# Reshaping a minibinder for a Bacteroidales O-antigen related protein

The starting design is an 87-residue minibinder that lays two helices and their connecting loop against an O-antigen related protein from Bacteroidales, or possibly one domain of it. All structures and binding outcomes here are computed predictions, not measurements.

Target: MLIDSSIINKIKAEAEHSPRRRMNFCLHEDFFSNAQKMLNYFLPDTVVPIHRHQTKNETYIIISGKVEVIFTNDHKEVCNTFILNRENGVYGIDIPKGQWHTIKVKEPSLIFECSDGPYIPLLEDDILGSL

Starting binder: MLRMLLEILKVIIKEMKEGEILDKDYILQKLRKLKKSVEKLKEEGDNDEYDEIIEIIDEAKKEAKKEDFKAVIKDLEKVEEKLKKLL

Here is the predicted structure of the unmutated complex.
Amino acid sequence: MLIDSSIINKIKAEAEHSPRRRMNFCLHEDFFSNAQKMLNYFLPDTVVPIHRHQTKNETYIIISGKVEVIFTNDHKEVCNTFILNRENGVYGIDIPKGQWHTIKVKEPSLIFECSDGPYIPLLEDDILGSL
Amino acid sequence: MLRMLLEILKVIIKEMKEGEILDKDYILQKLRKLKKSVEKLKEEGDNDEYDEIIEIIDEAKKEAKKEDFKAVIKDLEKVEEKLKKLL
Repeated sequence: MLIDSSIINKIKAEAEHSPRRRMNFCLHEDFFSNAQKMLNYFLPDTVVPIHRHQTKNETYIIISGKVEVIFTNDHKEVCNTFILNRENGVYGIDIPKGQWHTIKVKEPSLIFECSDGPYIPLLEDDILGSL
Repeated sequence: MLRMLLEILKVIIKEMKEGEILDKDYILQKLRKLKKSVEKLKEEGDNDEYDEIIEIIDEAKKEAKKEDFKAVIKDLEKVEEKLKKLL
């Protein structure tokens, strides 16, 4: 199966109708897959709480758009901010295990995201909330 | 595998009850992955209960298409109970 404009337009339409203002498309079949791989389409009004993944790093590769990745400490204080944007030569980010992070979507954006191992749901202790 | 799937299912049910993921297309994706995960369990150790669980998931998908999320939650709770009995 090709990842082409047909799939991207479908994800975009789903995001536009979503109350979450985003939509993913999983490239893996089930919850037991040894890698989590997905496309994410984000609209600028998407809200992502500050969260962490204690057992996995996450890799984001930006395909289009502009996203700010924000690292915080466990008190919601901003430590670092990184802008992902292909026009400026910033193609992605690798987020370490345990790093509290969130994103701000500056324009409609398409990101490929992957992490190791099977799906692990976030627990309450792994979510701090909004900035 | 079965214990992992149960933990995932518990989180899905909790998020739906709290109103955090009441999004038809997102819920349908979760239900498709849940069905595929149960099919994988069935491949590793066939049991008639897995066929019943798959039928309940297929009903939940119809309910999600109608945005009847209360019915989806009720069906997922049945799936959780049936999976627990297979531990």

Both binder helices gather around target Phe31 and Phe32, two aromatic residues in a loop. The first also reaches the target loop running from Pro118 to Glu124, while the second crosses the target strand around Met23. The connecting loop meets target Ser18, Pro19 and Arg20.

Each variant is made from, and compared with, the best design so far. Residues belong to the binder unless identified as the target's.

## 1. p.Lys33Arg and p.Lys36Ala

Lys33 rests against target Cys26 and Phe31, while Lys36 only brushes target Glu29 and Asp30. Introduce these swaps and what you get is essentially no shift in predicted binding, so the starting design stays.

Arg33 keeps the lysine's contacts, and both new residues touch target Asp30. Neither lysine had a salt bridge to lose, which may explain the tolerance.

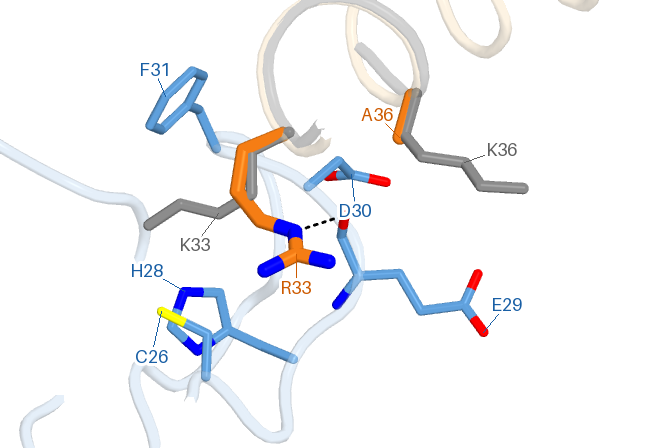
Swaps p.Lys33Arg and p.Lys36Ala beside target Cys26, Asp30 and Phe31, with old side chains gray, new ones orange and target residues blue. Each close-up shows one of several predicted models, with close polar atoms joined by dashes; the text follows the consensus of the predictions, so the two can differ.

## 2. p.Met1His and p.Asp23Tyr

Met1 touches target Phe32. Asp23, in the connecting loop, hydrogen-bonds to target Ser18 and forms a salt bridge with target Arg20. Applied to this binder, the pair is predicted to be highly detrimental and is dropped.

The variant cannot be placed reliably on the target. A bulky, uncharged tyrosine could not keep the salt bridge, but either swap may be responsible.

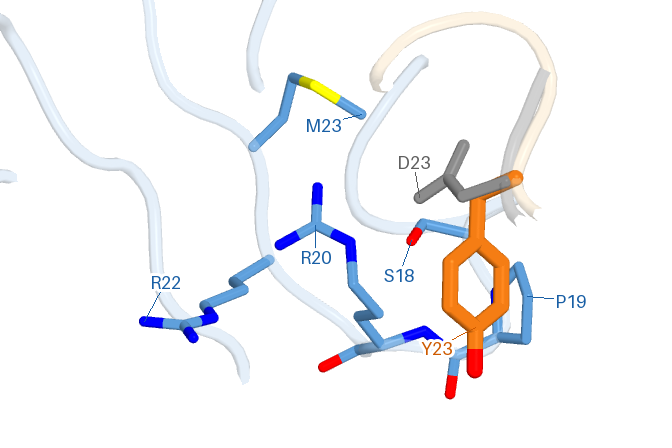
Swap p.Asp23Tyr, laid onto the earlier design's pose, near target Ser18, Pro19 and Arg20.

## 3. p.Ile8Leu and p.Asp25Val

Ile8, in the first helix, sits among target Phe31, Tyr119 and Pro121. Asp25, in the second, lies against target Met23 and the similarly charged target Glu14. This mutant should bind far less avidly than the best design so far, and is discarded.

Leu8 misses target Pro121, and Val25 touches only target Met23. Leucine branches differently from isoleucine, so a poorer fit may outweigh any relief from charge repulsion.

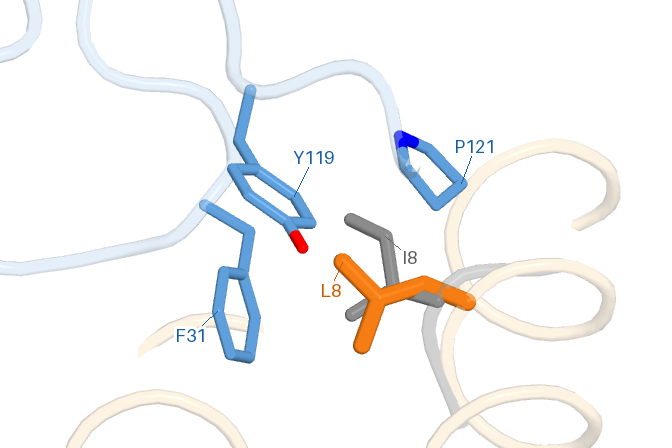
Swap p.Ile8Leu with target Phe31, Tyr119 and Pro121.

## 4. p.Gln29Glu and p.Lys36Arg

In the second helix, Gln29 hydrogen-bonds to the backbone of target Asn24, and Lys36 skims target Glu29 and Asp30. Make these swaps and predicted binding declines, so they are left out.

Glu29 now leans on target Cys26 without that bond, and Arg36 meets target Glu29. Lys40 also loses its salt bridge to target Asp30. These missing polar links could account for the decline.

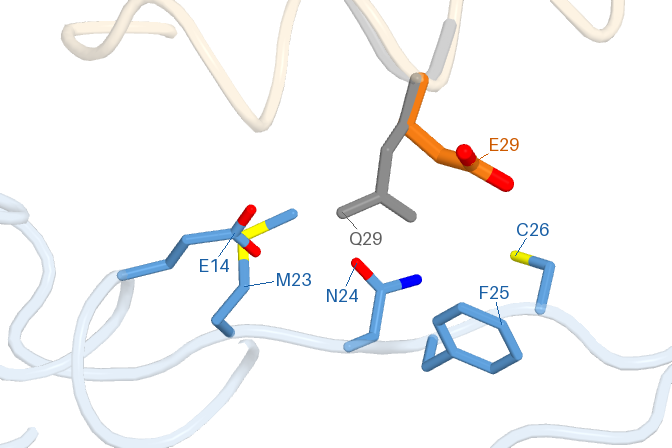
Swap p.Gln29Glu near target Asn24 and Cys26.

## 5. p.Asp25Asn and p.Leu34Thr

Asp25 faces target Glu14 and Met23, while Leu34 grazes target Phe31. The pair is predicted to be roughly neutral, and the starting design remains.

Both new residues keep the old contacts. Asparagine removes the negative charge beside target Glu14, so relieving that repulsion appears insufficient, unless Thr34 masks a gain.

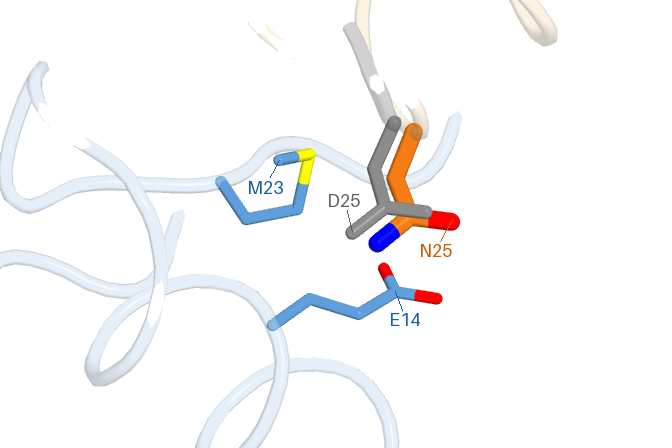
Swap p.Asp25Asn with target Glu14 and Met23.

## 6. p.Met4Phe and p.Lys14His

In the first helix, Met4 contacts target Phe32 and Pro118, and Lys14 pairs with target Glu124. This mutant should bind about as well as the best design so far, and does not replace it.

Phe4 adds contact with target Phe31, but His14 finds no stable partner and Ile8 slips off target Pro121. Gains and losses may cancel, or the salt bridge may matter little.

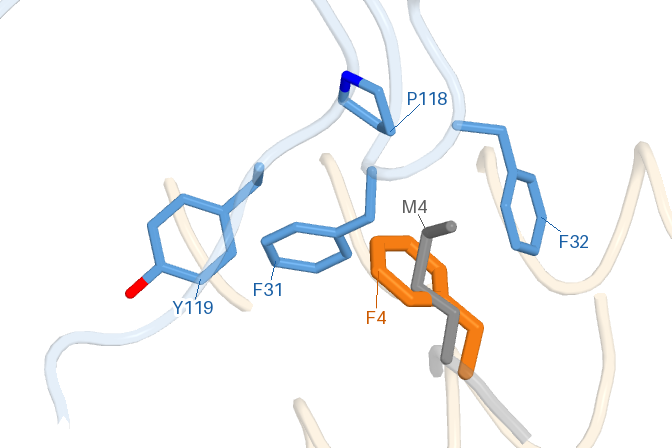
Swap p.Met4Phe with target Phe31, Phe32 and Pro118.

## 7. p.Met4His and p.Lys33Met

Met4 lies against target Phe32 and Pro118, and Lys33 against target Cys26 and Phe31. Introduce this pair and what you get is a predicted improvement in binding. Both swaps carry forward.

His4 touches target Phe32 and Ile120 and hydrogen-bonds to the backbone of target Tyr119, which neither methionine nor phenylalanine did. Met33 adds target Asp30 to the old contacts, and its uncharged chain plausibly suits the greasy surroundings. Either could supply the gain.

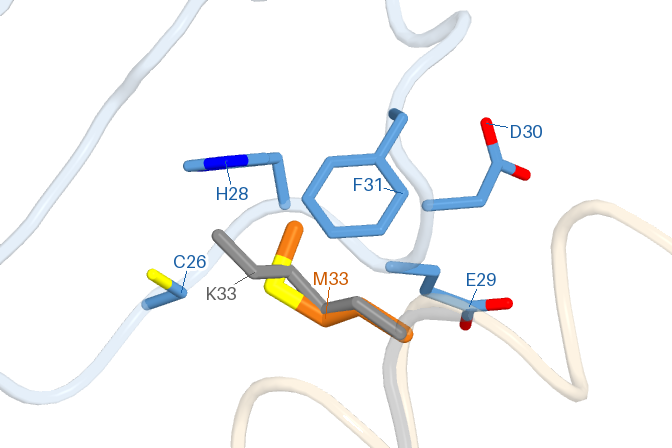
Swap p.Lys33Met with target Cys26, Asp30 and Phe31.

## 8. p.Leu22Met and p.Lys40Met

Leu22, in the connecting loop, lightly touches target Pro19. Lys40, in the second helix, lies along target Phe32 and forms a salt bridge with target Asp30. These swaps are predicted to be detrimental and are not kept.

Met22 remains peripheral. Met40 touches both of the lysine's partners but lacks the charge for a salt bridge, a likely cost. Asp23 also loses close contact with target Ser18 and Pro19.

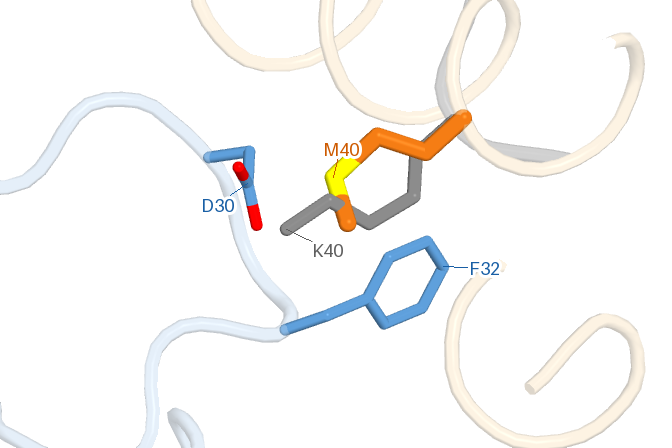
Swap p.Lys40Met with target Asp30 and Phe32.

## 9. p.Ile8Val and p.Leu41Gln

Ile8 nestles against target Phe31, Tyr119 and Pro121, and Leu41 against target Phe32. The mutant should bind less avidly than the best design so far, and is set aside.

Both positions keep their partners, though Lys40 leaves target Phe32. Valine is smaller and glutamine more polar, so the hydrophobic fit may suffer despite a new hydrogen bond from His4 to the target Phe31 backbone.

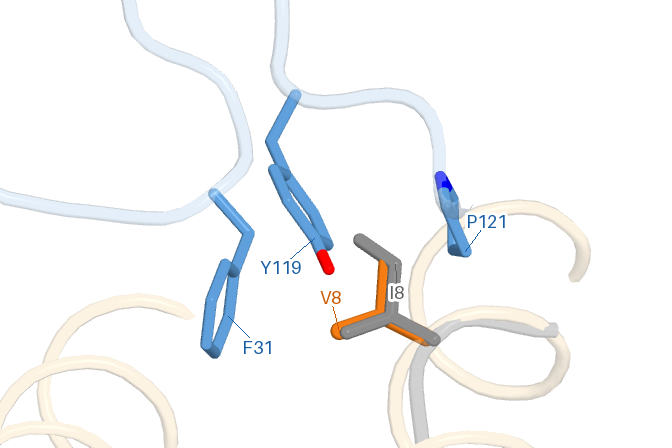
Swap p.Ile8Val with target Phe31, Tyr119 and Pro121.

## 10. p.Val11Glu, p.Glu20Asp, p.Asp23Ser and p.Asp25Glu

Val11 touches target Pro121, Glu20 grazes target Arg20, Asp23 binds target Ser18 and Arg20, and Asp25 faces target Glu14. Make all four swaps and predicted binding falls, so none is kept.

Glu11 hydrogen-bonds to target Tyr119 and Ser23 to target Glu14, while Asp20 touches target Arg20. However, the salt bridges from positions 14 and 23 disappear, as does the Gln29 bond to target Asn24, and Glu25 still sets like charges together. The losses seem to outweigh the gains.

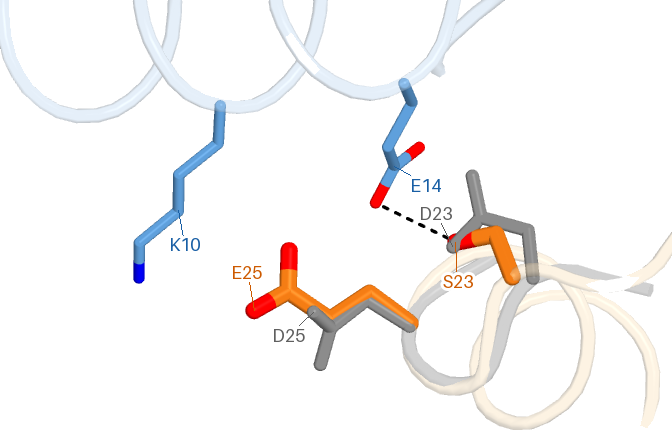
Swaps p.Asp23Ser and p.Asp25Glu near target Lys10 and Glu14, with the old binder laid onto the new pose.

## 11. p.Leu5Gln and p.Lys40Asp

Leu5, in the first helix, and Lys40 both contact target Phe32, and Lys40 also pairs with target Asp30. This combination is predicted to be strongly detrimental and is dropped.

Gln5 puts a polar group against the aromatic ring, while Asp40 turns attraction to target Asp30 into repulsion. Both probably hurt.

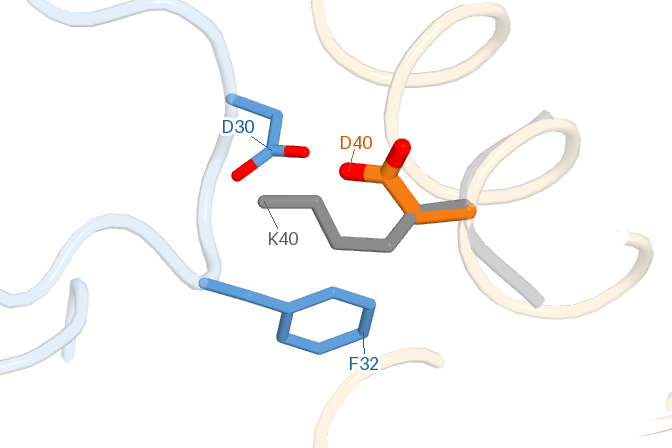
Swap p.Lys40Asp with target Asp30 and Phe32.

## 12. p.Asp25Phe and p.Lys30Gln

Asp25 lies beside target Glu14 and Met23, and Lys30, also in the second helix, touches target Phe31. This mutant should bind more avidly than the best design so far, and takes its place.

Phe25 spreads across target Lys10, Glu14, Met23 and Phe25, while Gln30 only brushes target Phe31. Ile12 now reaches target Phe31, although Lys14 loses its salt bridge. Since asparagine and valine brought no gain in their variants, the ring's broad surface may matter more than removing the charge. Gln30 could also contribute.

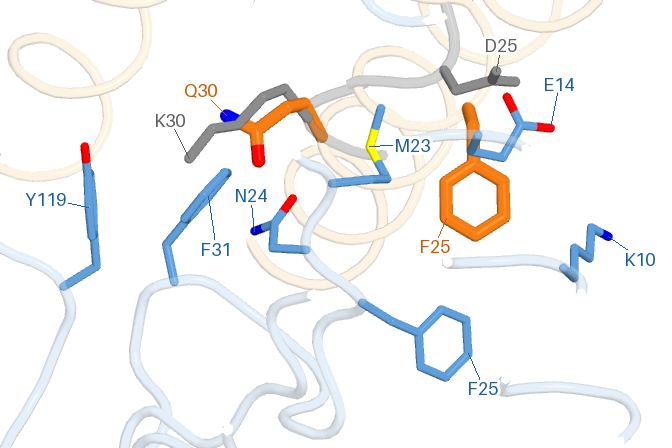
Swaps p.Asp25Phe and p.Lys30Gln with target Lys10, Glu14, Met23, Phe25 and Phe31.

## 13. p.Met1Phe and p.Phe25Asp

Met1 touches target Phe32, and binder Phe25 covers the patch around target Met23. Introduce these swaps and what you get is a decline in predicted binding, so both are rejected.

Phe1 keeps the same partner. Asp25 loses target Lys10 and Phe25 and again crowds the negative charge of target Glu14. This supports a ring at position 25, though the accompanying swap prevents a clean test.

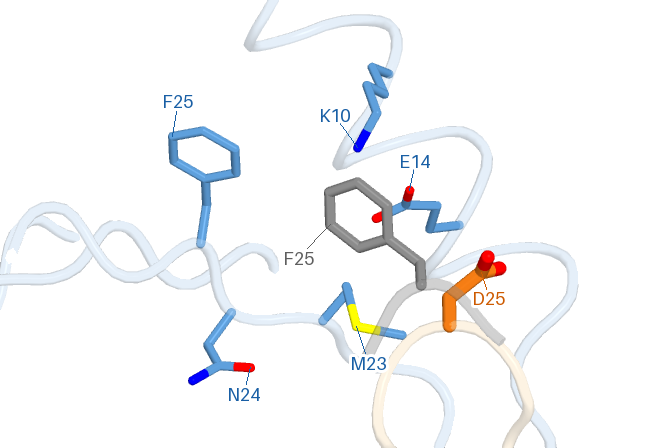
Swap p.Phe25Asp with target Lys10, Glu14, Met23 and Phe25.

## 14. p.Leu5Glu and p.Lys40Phe

Leu5 and Lys40 flank target Phe32, with Lys40 bridging to target Asp30. Applied to this binder, the swaps are predicted to be very damaging and are discarded.

Both new residues touch target Phe32, but Glu5 brings charge to a hydrophobic contact and Phe40 abandons target Asp30. An aromatic neighbor apparently cannot make up for those changes.

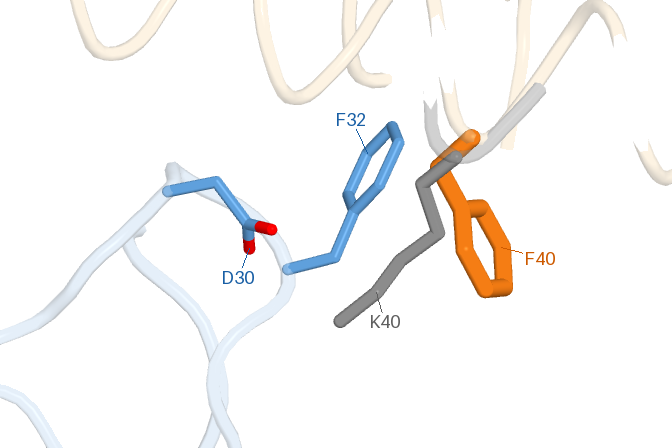
Swap p.Lys40Phe with target Asp30 and Phe32.

## 15. p.Leu5Tyr and p.Ser37Phe

Leu5 and Ser37 both meet target Phe32, and Ser37, in the second helix, hydrogen-bonds to the target Phe31 backbone. The mutant should bind much less avidly than the best design so far, which stays.

Tyr5 reaches both target rings, but Phe37 loses the hydrogen bond, and Lys40 and Leu41 come away from target Phe32. The added bulk probably crowds this site.

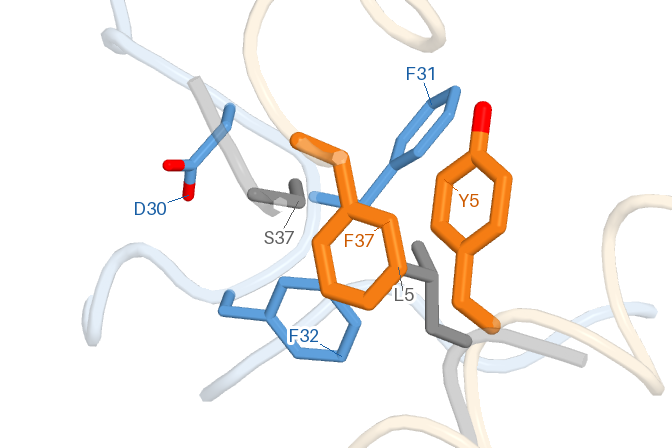
Swaps p.Leu5Tyr and p.Ser37Phe with target Asp30, Phe31 and Phe32.

## 16. p.Glu7Phe, p.Gln29Glu, p.Lys36Arg and p.Lys40Arg

Glu7, in the first helix, grazes target Pro121, and Gln29 bonds to the backbone at target Asn24 and Cys26. Lys36 skims target Glu29 and Asp30, while Lys40 pairs with the latter. Make these swaps and predicted binding improves, so all four carry forward.

Phe7 covers target Pro121 and Leu123, a natural hydrophobic match. Glu29 retains the bond to target Cys26, Arg36 bonds to the target Glu29 backbone, and Arg40 preserves the salt bridge. Binder Phe25 keeps only target Glu14 and Met23.

The swaps at 29 and 36 were unfavorable in variant 4. Either their new surroundings suit them better, or Phe7 and Arg40 outweigh their cost.

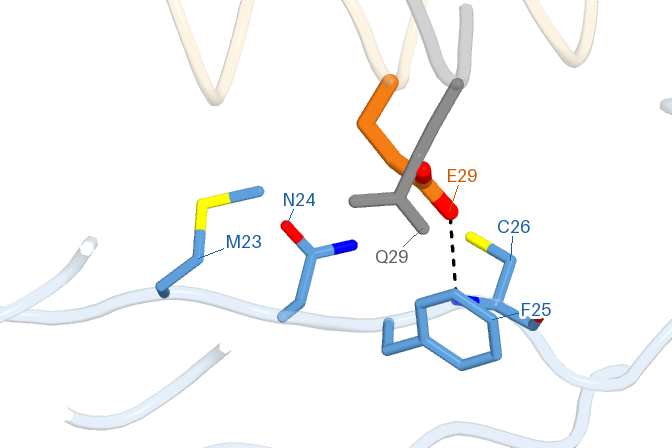
Swap p.Gln29Glu with target Met23, Asn24, Phe25 and Cys26.

## 17. p.Ile8Trp and p.Ser37Val

Ile8 contacts target Phe31, Tyr119 and Pro121, while Ser37 bonds to the target Phe31 backbone. The pair is predicted to be severely detrimental and is dropped.

Trp8 keeps the same partners but may be too large. Val37 adds contact with target Asp30 yet lacks a hydroxyl for the hydrogen bond, and Leu41 leaves target Phe32. Extra nonpolar surface seems a poor substitute for fit.

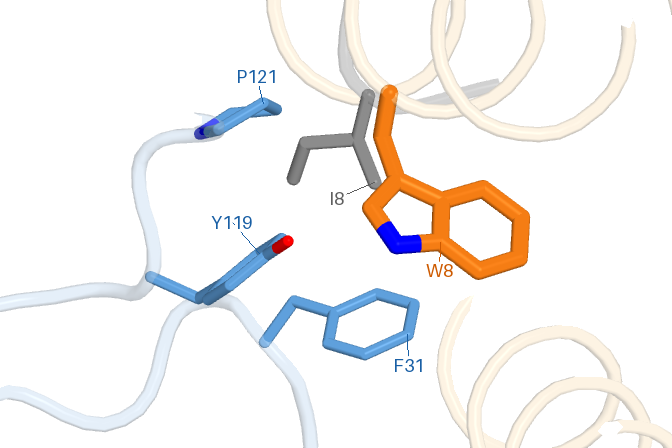
Swap p.Ile8Trp with target Phe31, Tyr119 and Pro121.

## 18. p.Ile8Val, p.Lys14Phe, p.Tyr26Val and p.Arg36Gln

Ile8 sits among target Phe31, Tyr119 and Pro121, and Lys14 again pairs with target Glu124. Tyr26 touches target Arg20, and Arg36 bonds to the target Glu29 backbone. This mutant should bind less avidly than the best design so far, and is not kept.

Val8 and Val26 retain their partners and Gln36 keeps the backbone bond, but Phe14 makes no lasting contact. Asp23 also loses its salt bridge to target Arg20. Smaller side chains and lost charge pairs may share the blame.

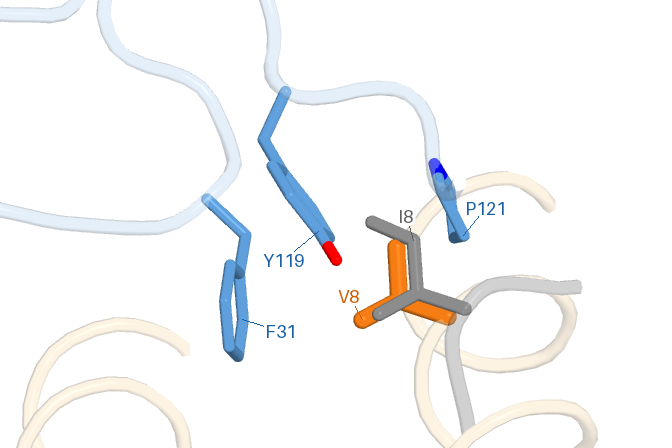
Swap p.Ile8Val against target Phe31, Tyr119 and Pro121.

## The resulting design

The best design overall is variant 16: MLRHLLFILKVIIKEMKEGEILDKFYILEQLRMLKRSVERLKEEGDNDEYDEIIEIIDEAKKEAKKEDFKAVIKDLEKVEEKLKKLL

It carries p.Met4His, p.Glu7Phe, p.Asp25Phe, p.Gln29Glu, p.Lys30Gln, p.Lys33Met, p.Lys36Arg and p.Lys40Arg. It is predicted to bind far better than the starting design, with a confidently modelled interface.

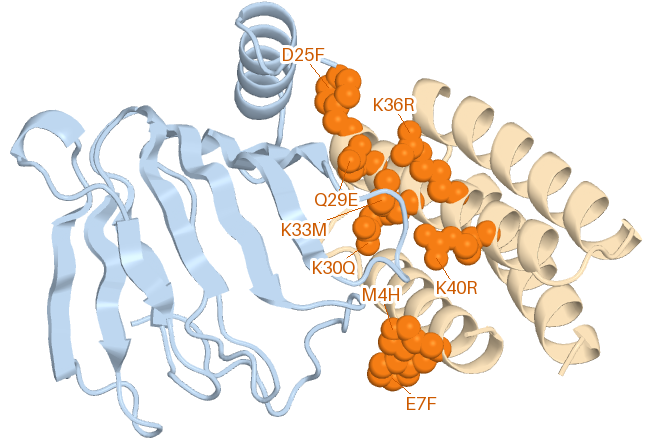
The whole final complex, with the target pale blue, the binder pale orange and side chains that differ from the start as orange spheres.

## What this target wants from a binder

Because swaps always came in groups, each preference is an inference. The predictions favor a snug hydrophobic cradle for target Phe31 and Phe32, built from Leu5, Ile8, Met33 and Leu41, with the small Ser37 bonding to the target backbone. Around it, they favor His4 bonding to the target Tyr119 backbone, and aromatic rings at position 7, over target Pro121 and Leu123, and position 25, over target Glu14 and Met23.

Among charges, they favor lysine or arginine at 40 for target Asp30, and aspartate at 23 for target Arg20. The Lys14 salt bridge looks more dispensable, and the value of Glu29 and Arg36 is uncertain.

The predictions argue against polar or bulky replacements for Leu5, reshaping Ile8, removing the Ser37 hydroxyl, and placing acidic side chains beside target Glu14 or Asp30.